The target was the SET domain of histone-lysine N-methyltransferase SETD7 from Halocynthia roretzi.

Target sequence: ELVYAAPSKIPNAGEGLYAKCDVDQDTVMAFYNGVRLKQDEVENRDWSQNSNTISLTDDIAIDVPEEYVSTDNYCASLGHKVNHSFDPNCRYDIYQHPRFGFIKCVRTIRGVSEGDELTVHYT

Starting minibinder sequence: SEELKASYREFFKKYMSKYTSKELRRIFFGDSEESKKERREVMKEALPATMEFAKERGLSEDELKIVLKVLLQNLFLMKLKIAKQFAV

Structure prediction before any mutation:
């Protein structure tokens, strides 16, 4: 376990995700996993249902089940808690998980120190 | 107050639920003149809806300023989350 959830240092962002220890560049810090939905379904439902949805492929999106959005005990997938920054220290990346298969992850793009908030550029 | 902010965030969520993610992608990121016109109309509609929220609840001038700040923050966050949804 390389991360913990805590109030974000980013104003009005709610919770964020933080490094528990120093890590090197290209370290997988968290998984972004959930229910697989068709992109057509996601695109055509109302926006309020998509707050924690991320694309996986052109055809498939990953959606985080509502019951797991606010829980720290779902340690297999905390990627949805990572906030946006224009100067990020992480990126979303494709990950082949031995159990879950093809998912997304949060991976460092530079060295990160213990206590740093992890961020990604959402675009 | 945090209670007021939470109440407005729920109102905003319900107000914006009339749009699909596909429509909001067009509204926030479209380049055509029609998309730009539609974006301006959506922004113009959000302000009166927020003023009605404030009127219904008898908000003070200071409370209204808080709610308007939250409106802008919600719009910005929504734009970012739409980008995340459509990034591959």
């Amino acid at each position: 376990e390389l991360v913990y959830a805590a109030p974000s240092k980013i104003p009005n962002a709610g919770e964020g995700l933080y490094a528990k220890c120093d890590v090197d560049q290209d370290t997988v810090m968290a998984f972004y996993n959930g229910v697989r939905l068709k992109q057509d379904e996601v695109e055509n439902r109302d926006w309020s249902q998509n707050s924690n949805t991320i694309s996986l492929t052109d055809d498939i999106a990953i959606d985080v089940p509502e019951e797991y959005v606010s829980t720290d005990n779902y340690c297999a997938s905390l990627g949805h808690k990572v906030n946006h920054s224009f100067d990020p220290n992480c990126r979303y990346d494709i990950y082949q998980h031995p159990r879950f298969g093809f998912i997304k992850c949060v991976r460092t793009i530079r060295g990160v120190s213990e206590g740093d908030e992890l961020t990604v550029h959402y675009t | 107050s945090e209670e007021l902010k939470a109440s407005y965030r729920e109102f905003f969520k319900k107000y914006m639920s009339k749009y699909t993610s596909k429509e909001l992608r067009r509204i926030f990121f479209g380049d055509s003149e029609e998309s730009k016109k539609e974006r301006r109309e959506v922004m113009k509609e959000a302000l009166p809806a927020t003023m009605e929220f404030a009127k219904e609840r008898g908000l003070s001038e200071d409370e209204l300023k808080i709610v308007l700040k939250v409106l802008l923050q919600n719009l910005f966050l929504m734009k970012l989350k739409i980008a995340k949804q459509f990034a591959v």

All structures and effects described here were predicted computationally, and none was measured by experiment.

## Trial 1: K13L and F86N

Binder Lys13, in helix 1, rested against target Ser48, and binder Phe86, in helix 4, against target Glu43. Together, K13L and F86N were predicted to be harmless but no improvement, so the starting design remained the incumbent. Leu13 met target Trp47 instead, while Asn86 only grazed target Ser55. A new salt bridge from binder Arg25 to Glu43 may have offset the lost packing.

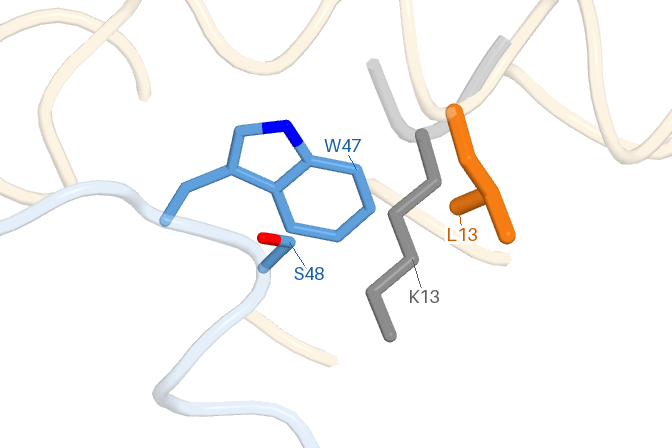
K13L beside target Trp47 and Ser48, with the old side chain gray, the new one orange and target residues blue. Only one of the repeated predictions is pictured each time, with dashes for its possible hydrogen bonds; the text counts only contacts that most of the models share.

## Trial 2: K81Q

Binder Lys81, in helix 4, lay against target Ser51 and hydrogen-bonded to its backbone. With K81Q alone, the design ranked far higher and became the incumbent. Gln81 still touched Ser51, but now also packed against target Trp47 and bonded to its backbone. Binder Lys84 switched its hydrogen bond from target Tyr32 to the Ser51 backbone, and binder Gln85 gained one to target Asn50. The shorter, neutral amide probably fitted better beside Trp47 while freeing Ser51 for Lys84.

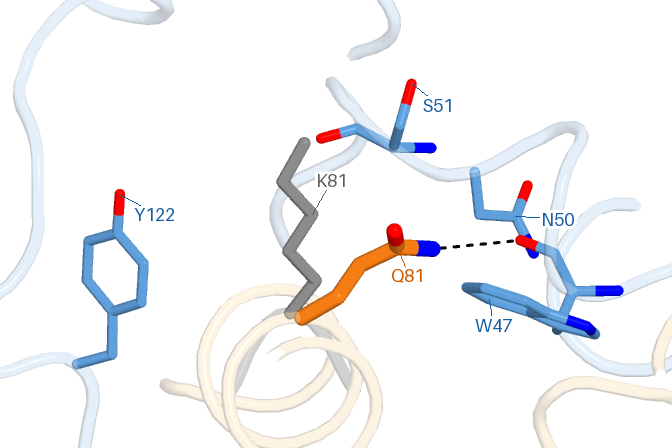
K81Q with target Trp47, Asn50, Ser51 and Tyr122.

## Trial 3: F76L and A83F

In helix 4, binder Phe76 contacted target Phe86, and binder Ala83 contacted target Thr123. The two substitutions were predicted to be harmful and were dropped. Leu76 had no lasting partner, Phe83 reached only the same threonine, and binder Gln85 lost its backbone-to-backbone bond with target Ser55. Either change may have shifted the helix.

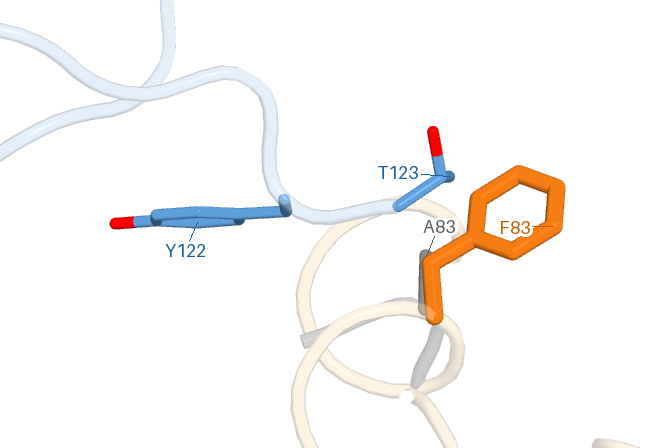
A83F with target Tyr122 and Thr123.

## Trial 4: S21Q

Binder Ser21, in helix 2, made backbone-to-backbone hydrogen bonds with target Glu43 and Arg45 and also bonded to target Asn50. Predicted affinity was lower with S21Q, and the incumbent stood. Gln21 packed against target Val42, Glu43 and Asn50 but lost the Glu43 backbone bond. Binder Gln85 lost its Asn50 contacts and its backbone pairing with target Ser55, suggesting that the two glutamines competed for space.

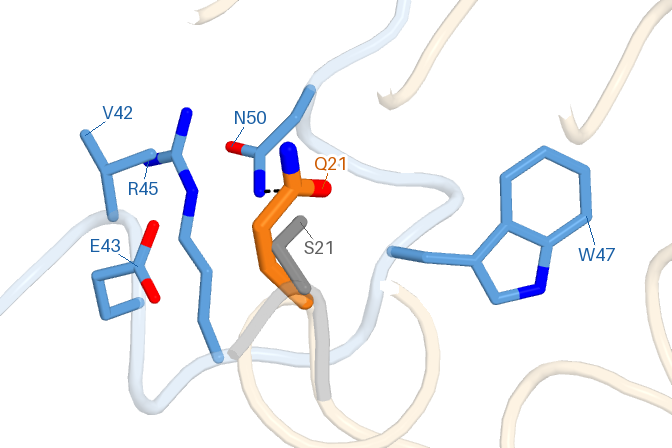
S21Q with target Val42, Glu43, Arg45 and Asn50.

## Trial 5: L80Q and Q85A

On binder helix 4, Leu80 leaned on target His84, while Gln85 bonded to target Asn50 and Ser55. The doubly substituted design ranked lower and was set aside. Gln80 kept His84 and added target Tyr122. Ala85 touched target Trp47 and Thr53 without the former bonds, and binder Met16 and Tyr19 lost their hold on Trp47. Alanine may have been too small to keep the helix seated, although its effect was not isolated.

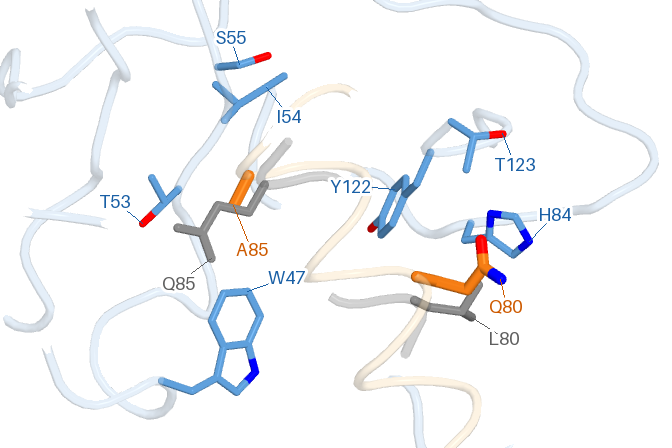
Q85A and L80Q with target Trp47, Thr53, Ser55, His84 and Tyr122.

## Trial 6: S21T and Q73L

Binder Ser21 engaged target Glu43, Arg45 and Asn50, and binder Gln73, in helix 4, hydrogen-bonded to target Asn12. This pair was expected to reduce affinity sharply and was rejected. Thr21 preserved the serine's contacts, whereas Leu73 could only lie against Asn12. Binder Lys84 and Gln85 lost bonds to the backbones of target Ser51 and Ser55, respectively. Either threonine's extra methyl or the missing amide could have been responsible.

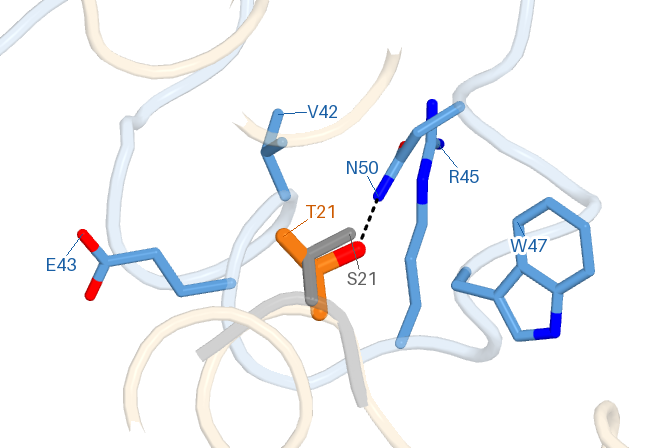
S21T with target Glu43, Arg45 and Asn50.

## Trial 7: T20D

Binder Thr20, in the loop before helix 2, sat against target Asn44 and Arg45. T20D was predicted to be severely damaging, so threonine stayed. The variant could not be placed reliably on the target, leaving no contacts to interpret. Repulsion from nearby target Glu43 and Asp46 was one possible cause.

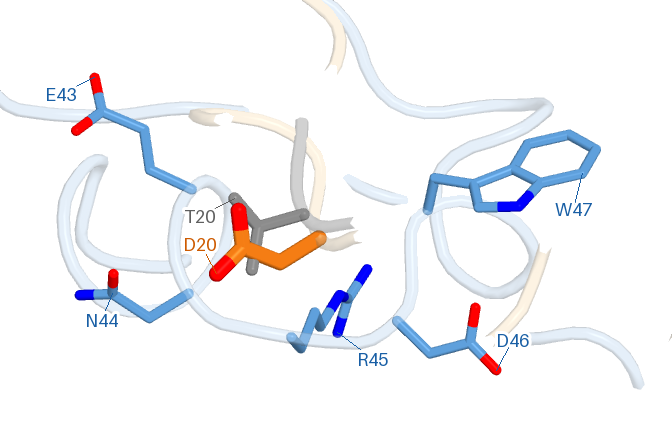
T20D with target residues Glu43 through Trp47.

## Trial 8: F86V and V88G

Binder Phe86 lay against target Glu43, and the binder's terminal Val88 brushed target Asp58 and Lys104. With both shortened, the design ranked lower and was discarded. Val86 made no persistent contact, Gly88 only skimmed the target, and binder Gln85 lost its bonds to target Asn50 and Ser55. Valine's poor helix propensity or glycine's flexibility may have loosened this end of the binder.

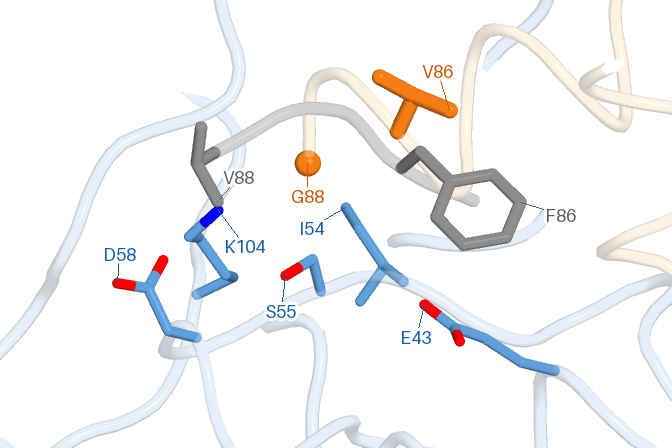
V88G and F86V with target Glu43, Ser55, Asp58 and Lys104.

## Trial 9: R9S and Q81S

Binder Arg9, in helix 1, hydrogen-bonded to target Asn12, while binder Gln81 held target Trp47 and Ser51. Replacing both with serine lowered predicted affinity, and neither change was kept. Ser9 lost touch with the target, and Ser81 made only faint contacts. Serine was probably too short at one or both sites.

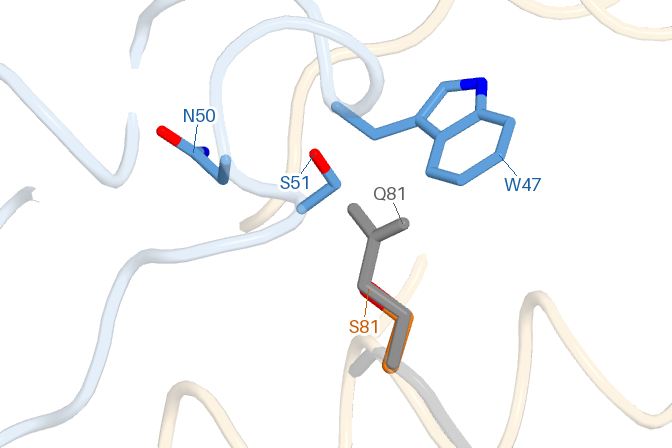
Q81S with target Trp47, Asn50 and Ser51.

## Trial 10: M16I and F86L

Binder Met16, in helix 1, packed against target Trp47 and bonded to it through its own backbone, while binder Phe86 met target Glu43. The variant ranked far lower than the incumbent, which was retained. Ile16 and Leu86 kept those partners, but binder residues 16 and 81 both lost their hydrogen bonds to Trp47. Branched isoleucine may have disturbed that site, though a contribution from Leu86 could not be excluded.

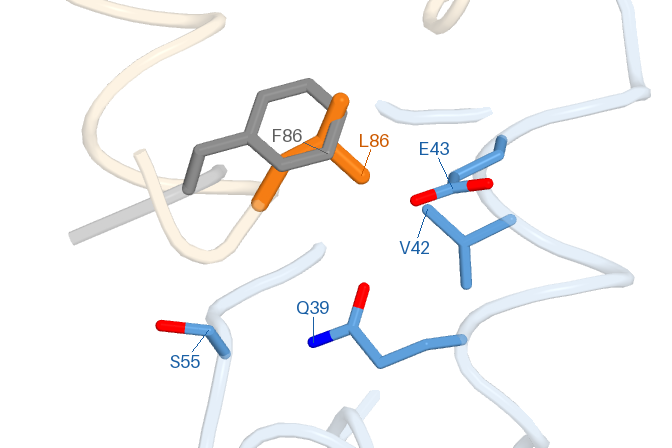
F86L with target Gln39, Val42, Glu43 and Ser55.

## Trial 11: F76Y and Q85F

Binder Phe76 touched target Phe86, and binder Gln85 bonded to target Asn50 by its side chain and Ser55 by its backbone. F76Y and Q85F were predicted to be advantageous together, and both entered the incumbent. Tyr76 made only glancing contacts. Phe85 kept the Ser55 bonds and spread across target Val42, Glu43, Thr53 and Ile54, while binder Leu80 and Ala83 gained contact with target Tyr122. An aromatic ring covering this partly nonpolar patch was a plausible explanation, but neither substitution was tested alone.

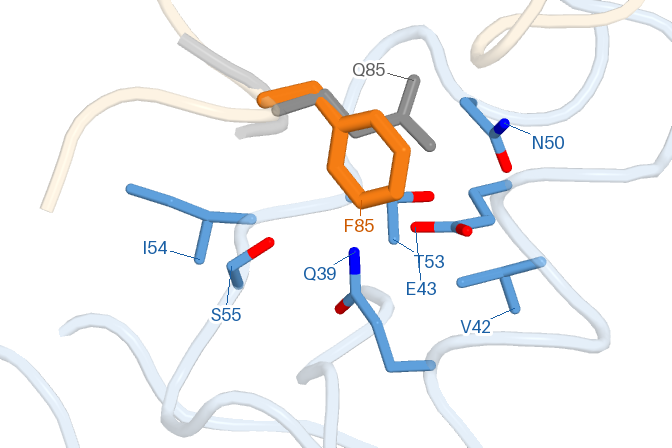
Q85F with target Val42, Glu43, Thr53, Ile54 and Ser55.

## Trial 12: L24A and V88Q

Binder Leu24, in helix 2, touched target Trp47, while binder Val88 now had no stable partner. The two substitutions were expected to enhance affinity and were carried forward. Ala24 gave up the Trp47 contact, and Gln88 only brushed target Tyr92 and Lys104. Elsewhere, binder Phe29 reached target Thr123, binder Ala87 reached Tyr92, and binder Phe85 exchanged target Ile54 for Asn50. The substituted residues' own contacts did not explain the gain, which may have come from the binder settling differently.

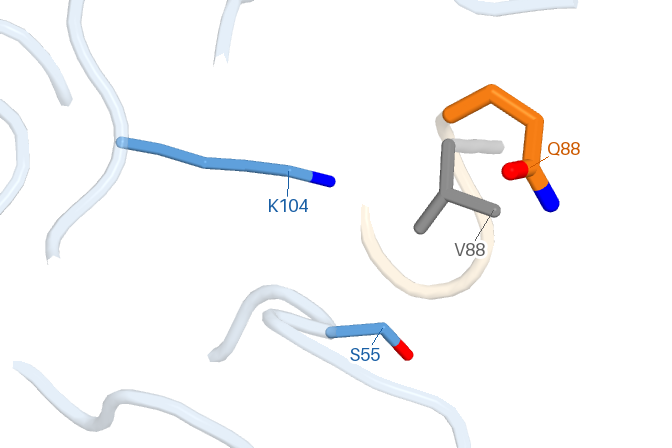
V88Q with target Ser55 and Lys104.

## Trial 13: S21Q

Binder Ser21 still bonded to target Glu43, Arg45 and Asn50, and now also touched Trp47. This time S21Q was predicted to be tolerated, with no gain to displace the incumbent. Gln21 kept those bonds and reached target Val42, while the salt bridge to Glu43 passed from binder Lys22 to Arg25. Unlike in trial 4, there was no binder Gln85 bond to Asn50 to disrupt, which may explain the difference.

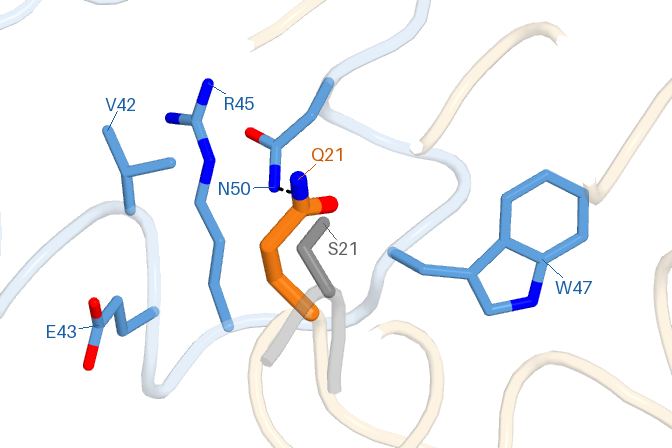
S21Q with target Val42, Glu43, Arg45, Trp47 and Asn50.

## Trial 14: S21Q and E56D

The same replacement of binder Ser21, beside target Glu43 and Asn50, was paired with shortening binder Glu56, a helix 3 residue outside the interface. Predicted affinity was essentially unchanged, and the incumbent stayed. Gln21 repeated its trial 13 contacts, and Asp56 found no partner, consistent with a conservative change away from the target.

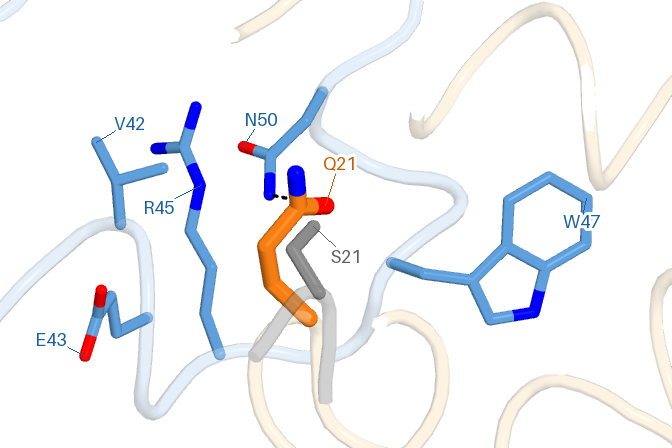
S21Q among target Val42, Glu43, Arg45, Trp47 and Asn50.

## Trial 15: S17D and Q88R

Binder Ser17, in helix 1, lightly touched target Asp46 and Trp47, as binder Gln88 did target Tyr92 and Lys104. The two charged substitutions were predicted to be very harmful and were not adopted. Asp17 hydrogen-bonded to target Ser48 and Arg88 formed a salt bridge with target Asp58, but binder Lys22 lost its bridge to target Glu43. Placing like charges near Asp46 or Lys104 may have cost more than the new bonds returned.

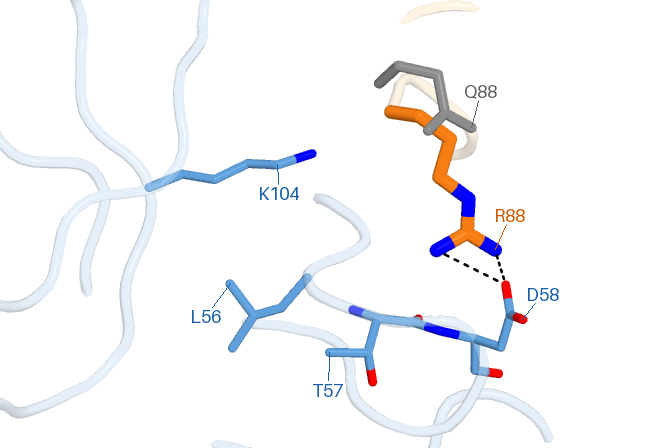
Q88R with target Leu56, Thr57, Asp58 and Lys104.

## Trial 16: M78K and I82Y

In binder helix 4, Met78 lay against target Trp47, which Ile82 only grazed. M78K with I82Y ranked far lower, leaving the incumbent in place. No dependable binding arrangement emerged, so contacts could not show why. A buried charge or an oversized ring may have disrupted the packing around the tryptophan.

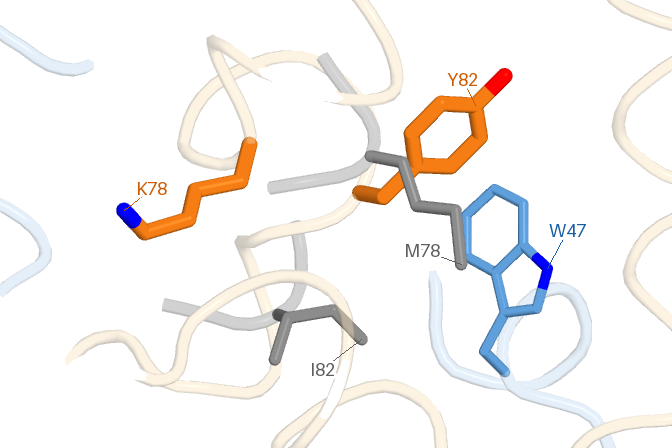
I82Y and M78K near target Trp47, with the variant laid onto the incumbent's pose.

## What the predictions favored

The best design came from trial 12. It carried L24A, F76Y, K81Q, Q85F and V88Q, ranked far higher than the start, and had a confidently modelled interface.

Final sequence: SEELKASYREFFKKYMSKYTSKEARRIFFGDSEESKKERREVMKEALPATMEFAKERGLSEDELKIVLKVLLQNLYLMKLQIAKFFAQ

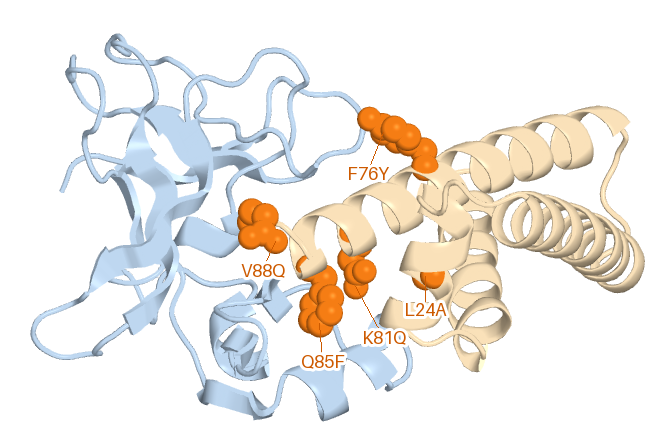
The whole final complex, with the target pale blue, the binder pale orange and side chains that differ from the start as orange spheres.

The predictions favored a binder that surrounded target Trp47 with uncharged groups: methionines at 16 and 78, the backbone of Tyr19, and glutamine at 81, the only improvement traced to a single substitution. Binder Leu24 was dispensable there, at least alongside V88Q. Binder Thr20, Ser21 and Lys22 held target Glu43 to Arg45, with backbone hydrogen bonds prominent, and neither larger residue tried at 21 improved on serine. At the end of helix 4, the favored arrangement had an aromatic residue at 85, introduced together with Tyr76, covering target Val42 and Thr53 while its backbone paired with target Ser55. Binder Leu80, Ala83 and Lys84 supplied packing against target Tyr122.

The predictions argued against aspartate at binder position 20 and against combining glutamines at 21 and 85. Less certainly, because these changes came in pairs, they also disfavored new charges at 17, 78 or 88, very small side chains at 81 or 85, and added branching or bulk at 16 or 82 beside target Trp47.